Side-chain swaps in an antibody Fv modelled against an arginine repressor

The target was an arginine repressor from Myxococcota, possibly just one domain of it: MSATKERRKTLRQLLLSGLGGSTQAQLADALAERGIVTTQSTISRDLKLLGAQRRIREDGSFVYRLETGGRTSFPSGMVLAVEFNEVMIVVRTRVGRAPAVGIELDGLRHPDILGTVAGDDTVLVVPRSTRHIERLARVLIELAELA

The starting antibody Fv had these variable domains: VH: QVQLVQSGAEVKKPGSSVKVSCKASGGTFAYHPIGWVRQAPGQGLEWVGSVLALFEYDNYARKFQGRVTITADKSSNIAYMELTSLRFEDTAVYYCARKPPIFPLYDDDDDDDDEEVWGQGTTVTVSS VL: QSALTQPPSASGSPGQSVTISCTGTYNDPDKGDYISWYQQHAGKVPKLMIFEVDERASGVPDRFSGSKSGNTASLTVSGLQAEDEADYYCSSRDLKFISQVFGGGTKLTVL

Computed backbone of the complex, before any changes:
């Protein structure tokens, strides 16, 4: 296992096991306690690649959280349906979970997703092009394990 | 442990087409971009295009658009690059490369998922 | 898409350090983080040495290091050895659109 893979695996485990909601500095300290010395720019890239959600506290600091421990960061258990028309895709979620699902959809880096808008139980997926809506919906259904 | 094995050398005439295959053993293409890179004799590396089977998405360098098609089959773990309307300057070694996933995968069953793996190369010679 | 500019050649004596530059336009901040360096010996398949600016690929000695400042990425080879004589290519990737561009290559000679 490469040093990069080991660092990212350890960081993921920290976020899932009790350091969810920690700052980059706290995560760097936790990695250092395990013999993994790193820089702020390296941790920032790691968190981005892991799909960690950044949140802002009342004091203005940024904290990081992973929502799921499955094979991918995509929260399949929270998606109830994926539907589409000629212009848009609608992802239905469990109540209160749409913001998290919207963040995970953006984190796929899917080129056909221009952006998302999340309500309480619904995510509107804005396609980059209307030509590929059905293809995109099929991918999302597969990732959500609805098929 | 993942290895990419490419199809054998090809000799083609100008105006014809070539289809090069790239098969993964010991791993999968499903979550990985598969890139194709060529190198003409005495020249540098040049990206031709890529595919990501999970997203059913492909992309190509501008100079090859309209002449190249890159596909990948998740079930067989074979990727293909087809280049049409061959010219003398298309003479090159063509490599496939499997890139790491573009979003996180957390399954430890395949320790090679995060590594970039290259095929051995396929020599395509265009001559009259 | 931006071109990547490398010097056509570089040289150093055994035990010295050599730095190879790779200059490009990084209009998208995300592209600046996905710079790679490849080593290619004559007649061989290119080998990934550095990815994500400064991460070493598995099995690459720590005398190979990467960095970036502004629009210039650098590969530094310290403790130069005869087997380091090869062509070196920088590359930039766009992860979302799965695209890639290579620099023109630098022939490193070990004197």
């Amino acid at each position: 296992m490469s040093a990069t893979k080991e660092r990212r695996k350890t960081l993921r485990q920290l976020l899932l096991s009790g350091l969810g909601g920690s700052t980059q500095a706290q995560l760097a300290d936790a990695l250092a306690e395990r013999g993994i010395v790193t820089t702020q720019s390296t941790i920032s890239r790691d968190l981005k690649l892991l799909g960690a959600q950044r949140r802002i506290r009342e004091d203005g600091s940024f904290v990081y959280r992973l929502e799921t421990g499955g094979r991918t960061s995509f929260p399949s258990g929270m998606v109830l349906a994926v539907e589409f028309n000629e212009v848009m895709i609608v992802v239905r979620t469990r109540v209160g979970r749409a913001p998290a699902v919207g963040i995970e959809l953006d984190g796929l880096r899917h080129p056909d997703i221009l952006g998302t808008v999340a309500g309480d139980d619904t995510v509107l997926v804005v396609p980059r092009s209307t030509r590929h809506i059905e293809r995109l919906a099929r991918v999302l259904i597969e990732l959500a394990e609805l098929a | 442990q993942v290895q990419l094995v490419q199809s054998g050398a090809e000799v083609k005439k100008p105006g014809s087409s070539v289809k090069v295959s790239c098969k993964a053993s010991g791993g999968t293409f499903a979550y990985h971009p598969i890139g194709w890179v060529r190198q003409a004799p005495g020249q540098g590396l040049e990206w031709v295009g890529s595919v990501l089977a999970l997203f059913e998405y492909d992309n190509y360098a501008r100079k090859f658009q309209g002449r190249v098609t890159i596909t990948a089959d998740k079930s067989s773990n074979i990727a293909y690059m087809e280049l049409t309307s061959l010219r003398f300057e298309d003479t090159a070694v063509y490599y496939c490369a499997r890139k790491p996933p573009i979003f996180p995968l957390y399954d430890d069953d395949d320790d090679d998922d995060d590594e970039e793996v290259w095929g051995q190369g396929t020599t395509v010679t265009v001559s009259s | 898409q931006s071109a990547l500019t490398q010097p056509p050649s570089a040289s150093g004596s055994p035990g010295q350090s050599v730095t190879i530059s790779c200059t490009g336009t990084y209009n998208d901040p995300d592209k600046g983080d996905y710079i790679s360096w490849y080593q290619q010996h004559a007649g061989k398949v290119p080998k990934l040495m550095i990815f994500e600016v400064d991460e070493r690929a598995s099995g690459v000695p720590d005398r190979f290091s990467g960095s970036k400042s502004g629009n210039t990425a650098s590969l530094t080879v310290s403790g130069l050895q005869a087997e380091d004589e090869a062509d070196y290519y920088c590359s930039s990737r766009d992860l979302k659109f799965i695209s890639q561009v290579f620099g023109g290559g630098t022939k490193l000679t070990v004197l």

The site took in helical stretches around Thr4 to Arg12, Thr42 to Leu50 and Arg135 to Leu143, along with loops around Arg71 and Pro111. Antibody residues carry H: for the heavy chain or L: for the light chain and are numbered sequentially along each; unprefixed residues belong to the target. All structures and binding effects here were inferred by computation, not observed in experiments. Each candidate was built on the current lead, initially the starting Fv, and compared with it.

Carrying H:p.Asp107Asn, the first candidate was predicted to bind about as well as the current lead, which stayed in place. In CDR-H3, H:Asp107 had lain against Arg71 and formed a salt bridge with it, whereas the neutral asparagine only grazed it. That charge pair apparently contributed little.

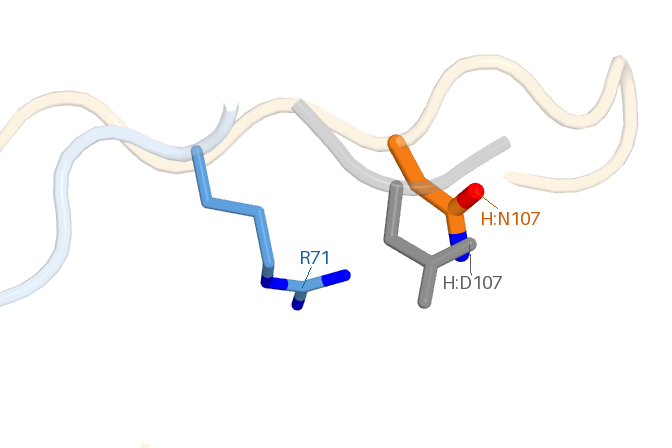
H:p.Asp107Asn beside Arg71, with the old side chain in gray, the new one in orange and the target in blue. Dashes in these pictures mark polar contacts in a single prediction; only those that persist from model to model count as bonds in the text.

The L:p.Glu55Tyr swap in CDR-L2 was expected to leave the antibody less able to bind. The glutamate had hydrogen-bonded to Thr4 and paired with Arg7, despite the like charge of nearby Asp46. Tyrosine found no stable partner, the pose shifted, and CDR-H3 lost packing against Arg12 and Leu50. The acid may have helped to position the whole Fv.

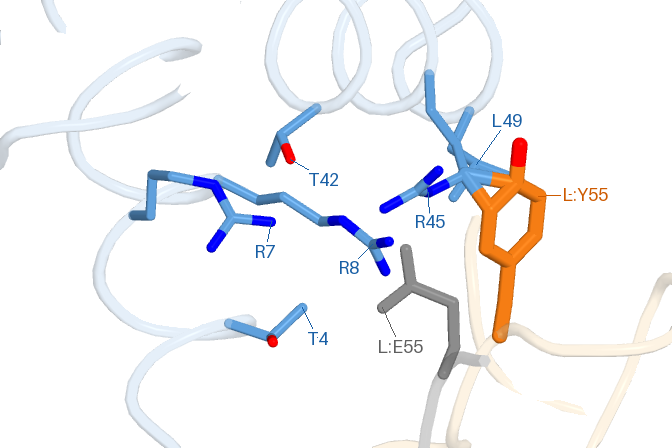
L:p.Glu55Tyr with Thr4, Arg7, Arg8 and Arg45.

For H:p.Ile102Arg in CDR-H3, predicted affinity fell steeply. The isoleucine had made a backbone hydrogen bond to Arg109, and the variant could not be placed on the target with confidence. A long, positive side chain near Arg109 was plausibly unwelcome.

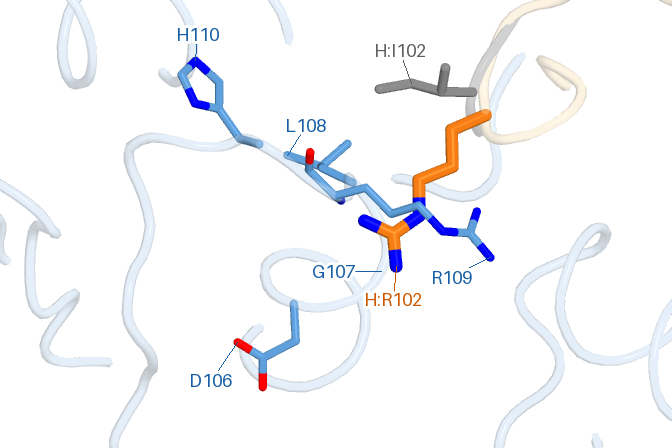
H:p.Ile102Arg laid onto the earlier pose, with target residues Asp106 to His110.

Together, H:p.Phe55Val and L:p.Leu95Ile made the modelled antibody far less sticky toward the target. H:Phe55 in CDR-H2 had rested on His110, Pro111 and Val139, and L:Leu95 in CDR-L3 on Arg109. No reliable pose emerged, and the loss could not be assigned to either swap.

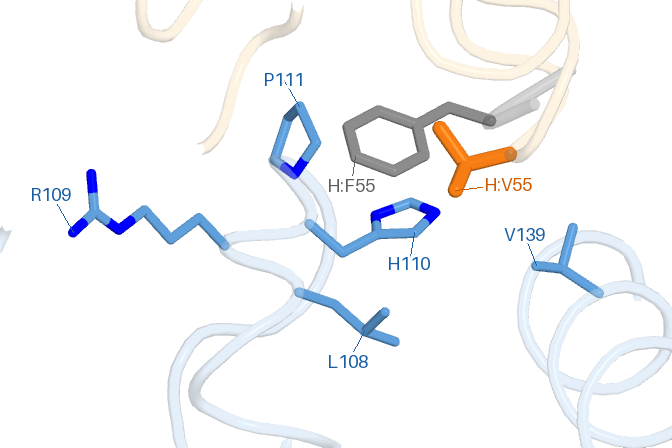
H:p.Phe55Val with His110, Pro111 and Val139.

Examined alone, H:p.Phe55Ile gave a large loss in predicted binding, again with no trustworthy pose. Isoleucine is hydrophobic too, so the broad, flat ring of phenylalanine probably mattered for covering His110, Pro111 and Val139.

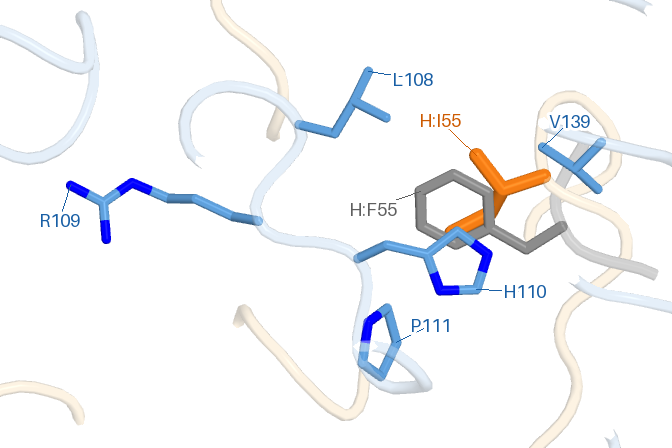
H:p.Phe55Ile with His110, Pro111 and Val139.

With L:p.Asp33Tyr and L:p.Glu55Asp, the computed interaction was weaker than that of the current lead. L:Asp33 in CDR-L1 had leaned on Arg45, but the tyrosine held no lasting contact. In a shifted pose, the shorter L:Asp55 paired with Lys48 instead of Arg7, and the salt bridge from L:Glu52 to Arg8 disappeared. Either swap could have been responsible.

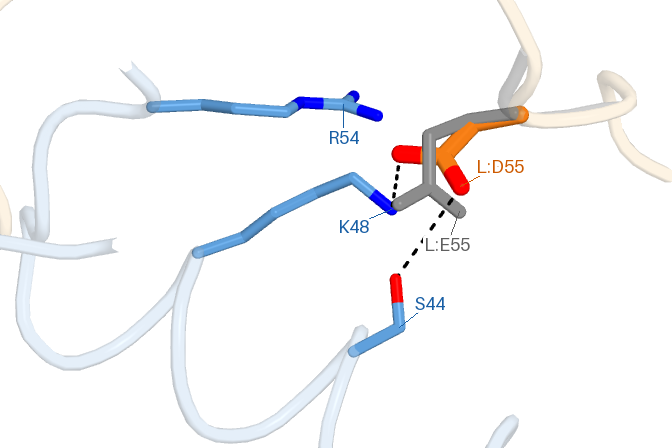
L:p.Glu55Asp with Ser44, Lys48 and Arg54, the old binder laid onto the new pose.

The H:p.Phe55Asp candidate was predicted to be much less able to bind, and its placement was uncertain. A small, charged side chain presumably could not replace the ring against the nonpolar Pro111 and Val139.

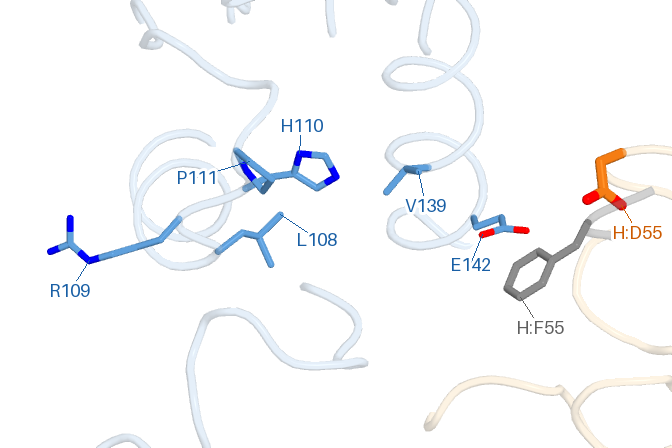
H:p.Phe55Asp with His110, Pro111, Val139 and Glu142.

For H:p.Tyr106Asp combined with L:p.Glu52Lys, modelled affinity declined. H:Tyr106 in CDR-H3 had nestled among Arg12, Leu50 and Arg71 to Ser73, hydrogen-bonding to the backbones of Leu50 and Arg71; aspartate merely brushed Arg71. In CDR-L2, the charge reversal removed the salt bridge to Arg8, and the pose moved. Lost packing and lost charge pairing were both plausible causes.

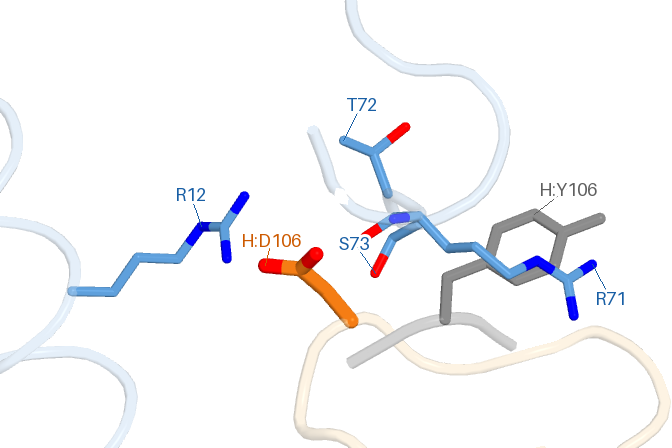
H:p.Tyr106Asp with Arg12, Arg71, Thr72 and Ser73, the old binder laid onto the new pose.

The H:p.Asp108Leu swap made the antibody stickier in the prediction, and this candidate became the current lead. The CDR-H3 aspartate had held no persistent contact, while leucine settled against Lys9 and Arg12. Lysine and arginine have hydrocarbon stems beneath their charged tips, which likely offered leucine a surface to cover. Elsewhere, H:Asp58 gained a salt bridge to Arg135 and H:Phe55 a backbone hydrogen bond to His110, while H:Ile102 lost its bond to Arg109.

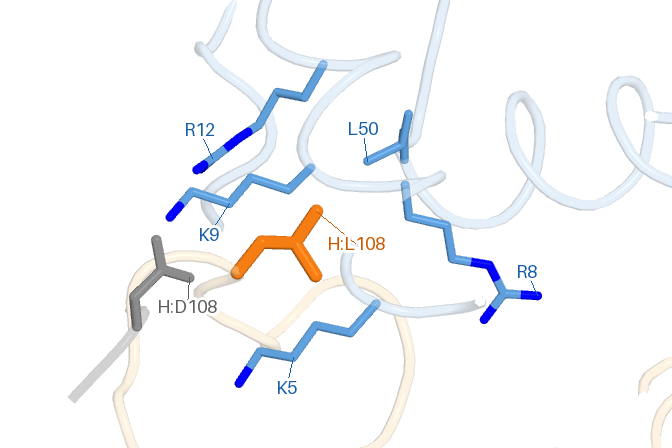
H:p.Asp108Leu with Lys5, Arg8, Lys9, Arg12 and Leu50, the old binder laid onto the new pose.

For L:p.Asp54Ser in CDR-L2, the computed result was near parity with the new lead, and the swap was not kept. A hydrogen bond to Arg45 replaced the salt bridge, and H:Asp107 picked up a charge pair with Arg12. A neutral polar partner seemed sufficient for Arg45.

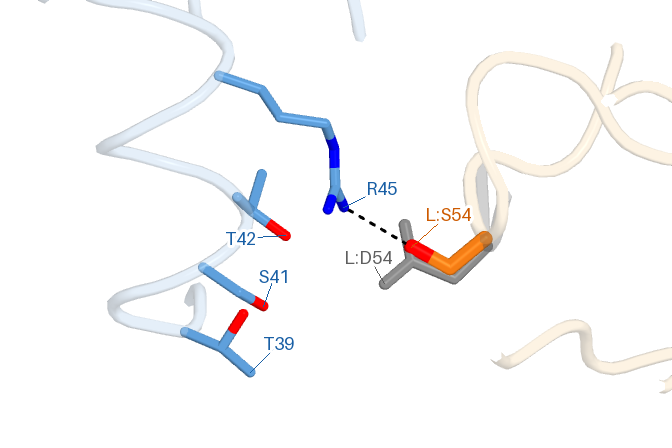
L:p.Asp54Ser with Thr39, Ser41, Thr42 and Arg45.

Bearing H:p.Asp112Thr in CDR-H3, the antibody roughly matched the current lead in predicted binding, so the lead stood. Both residues made a backbone hydrogen bond to Lys5, a contact that evidently did not need the acid.

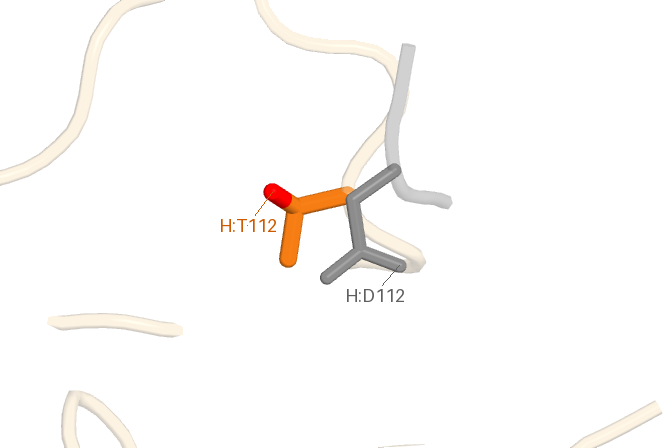
H:p.Asp112Thr, with no target residue close enough to be drawn.

Tried on the lead containing H:Leu108, H:p.Phe55Ile was expected to leave the antibody less able to bind. Isoleucine kept the backbone hydrogen bond and packing with His110 and touched Val139, but gave up Leu108 and Pro111 on the target. The penalty was milder than before, yet the ring again appeared to fit better.

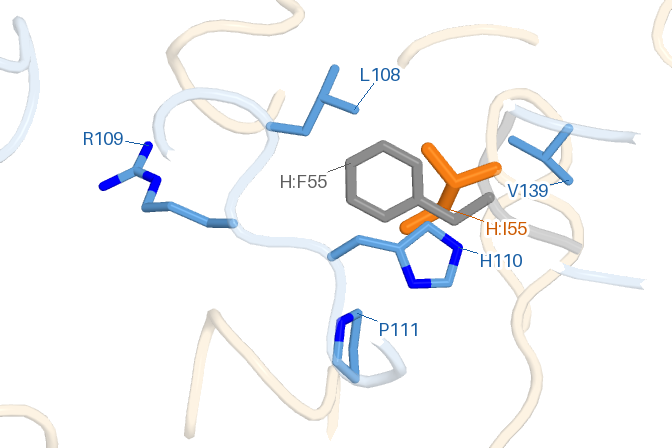
H:p.Phe55Ile with target residues Leu108, His110, Pro111 and Val139.

For H:p.Asp109Glu with L:p.Glu55Tyr, predicted affinity dropped sharply. In a different pose, the CDR-H3 acid traded Lys9 and Arg12 for Arg8, and L:Tyr55 only skimmed Gln24 and Tyr64, with the Arg7 salt bridge gone. The tyrosine had been unfavorable on the starting Fv, but its share of this loss was unknown.

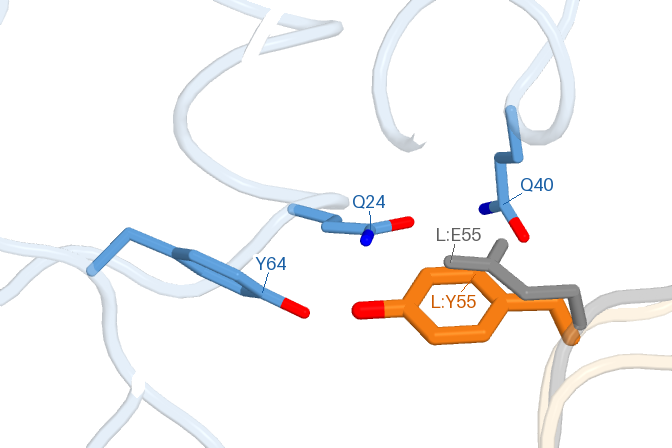
L:p.Glu55Tyr with Gln24, Gln40 and Tyr64, the old binder laid onto the new pose.

The pairing of H:p.Asp107Asn and L:p.Asp30Glu left the modelled antibody about as sticky as before, and neither was retained. H:Asn107 lay against Arg71, which the aspartate scarcely reached in this lead, while the longer CDR-L1 acid lost the salt bridge to Lys48. Either these changes were minor or they offset each other.

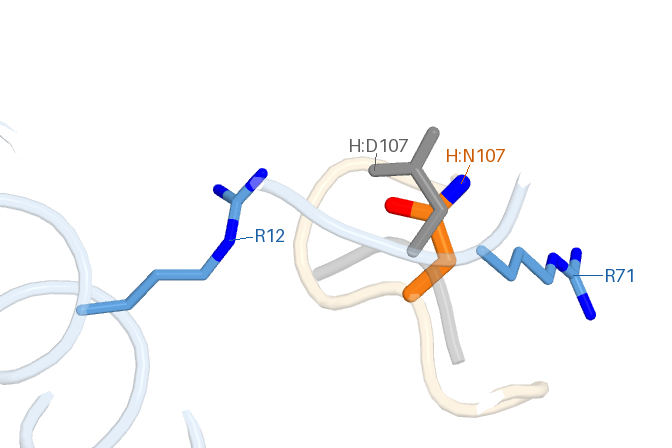
H:p.Asp107Asn with Arg12 and Arg71.

With H:p.Tyr31His in CDR-H1 and H:p.Lys99Gln in CDR-H3, the predicted result was a gain, and both passed into the current lead. Neither position touched the target consistently before or after, so direct contacts did not explain it. H:Leu108 added packing and a backbone hydrogen bond with Lys5, and H:Tyr106 met Leu49, though a few other contacts lapsed. An indirect effect on loop shape or charge was possible, but neither swap was tested alone.

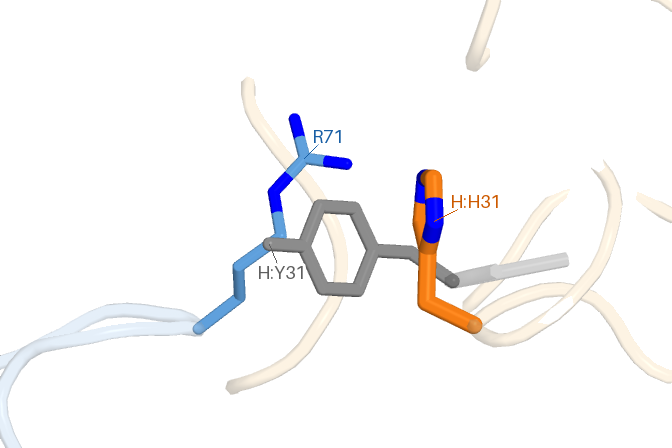
H:p.Tyr31His with Arg71.

Carrying the reversal H:p.Leu108Asp, the antibody was computed to bind more weakly, and the lead was unchanged. Leucine had lain across Lys5, Arg8, Lys9 and Arg12; aspartate engaged none of them steadily, and the pose shifted. This supported the inference that nonpolar packing suited this spot better than another negative charge.

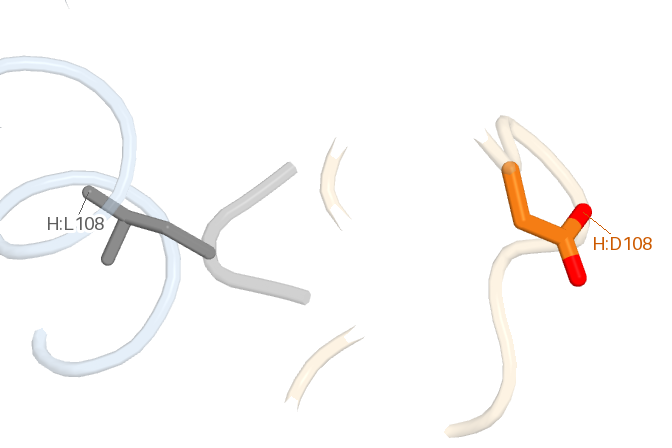
H:p.Leu108Asp, the old binder laid onto the new pose, with no target residue close enough to be drawn.

The best design overall combined H:p.Tyr31His, H:p.Lys99Gln and H:p.Asp108Leu. It was predicted to bind far better than the starting Fv, with moderate confidence in the modelled interface.

Its sequences were: VH: QVQLVQSGAEVKKPGSSVKVSCKASGGTFAHHPIGWVRQAPGQGLEWVGSVLALFEYDNYARKFQGRVTITADKSSNIAYMELTSLRFEDTAVYYCARQPPIFPLYDLDDDDDDEEVWGQGTTVTVSS VL: QSALTQPPSASGSPGQSVTISCTGTYNDPDKGDYISWYQQHAGKVPKLMIFEVDERASGVPDRFSGSKSGNTASLTVSGLQAEDEADYYCSSRDLKFISQVFGGGTKLTVL

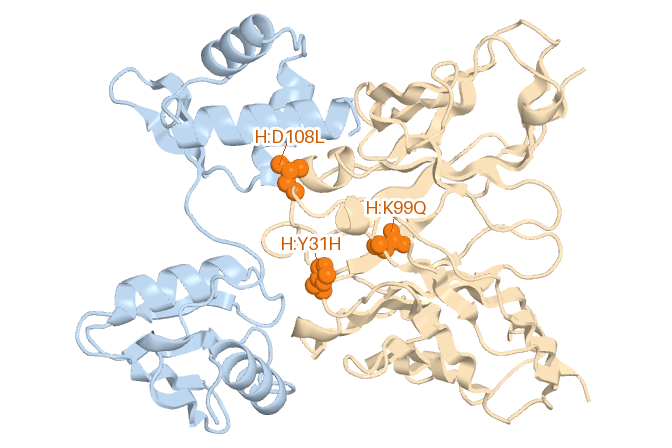
The whole final complex, with the target in pale blue, the binder in pale orange and side chains that differ from the start as orange spheres.

For this target, the predictions favored nonpolar packing supported by well-placed acids. The clearest preferences were an aromatic ring at H:55 against His110 and Pro111, leucine at H:108 across the stems of Lys5, Arg8, Lys9 and Arg12, and glutamate at L:55 beside Thr4 and Arg7. H:His31 and H:Gln99 were favored as a pair. H:Tyr106, L:Asp33, L:Glu52 and H:Asp109 also contacted the target and seemed worth keeping, although they were changed only alongside other swaps. The acids at H:107, H:112 and L:54 could each give way to a neutral polar residue with little predicted effect.

The predictions argued against smaller aliphatic or acidic residues at H:55, arginine at H:102, tyrosine at L:55 and aspartate at H:108. Even on this strongly basic surface, an acid was not always the favored partner.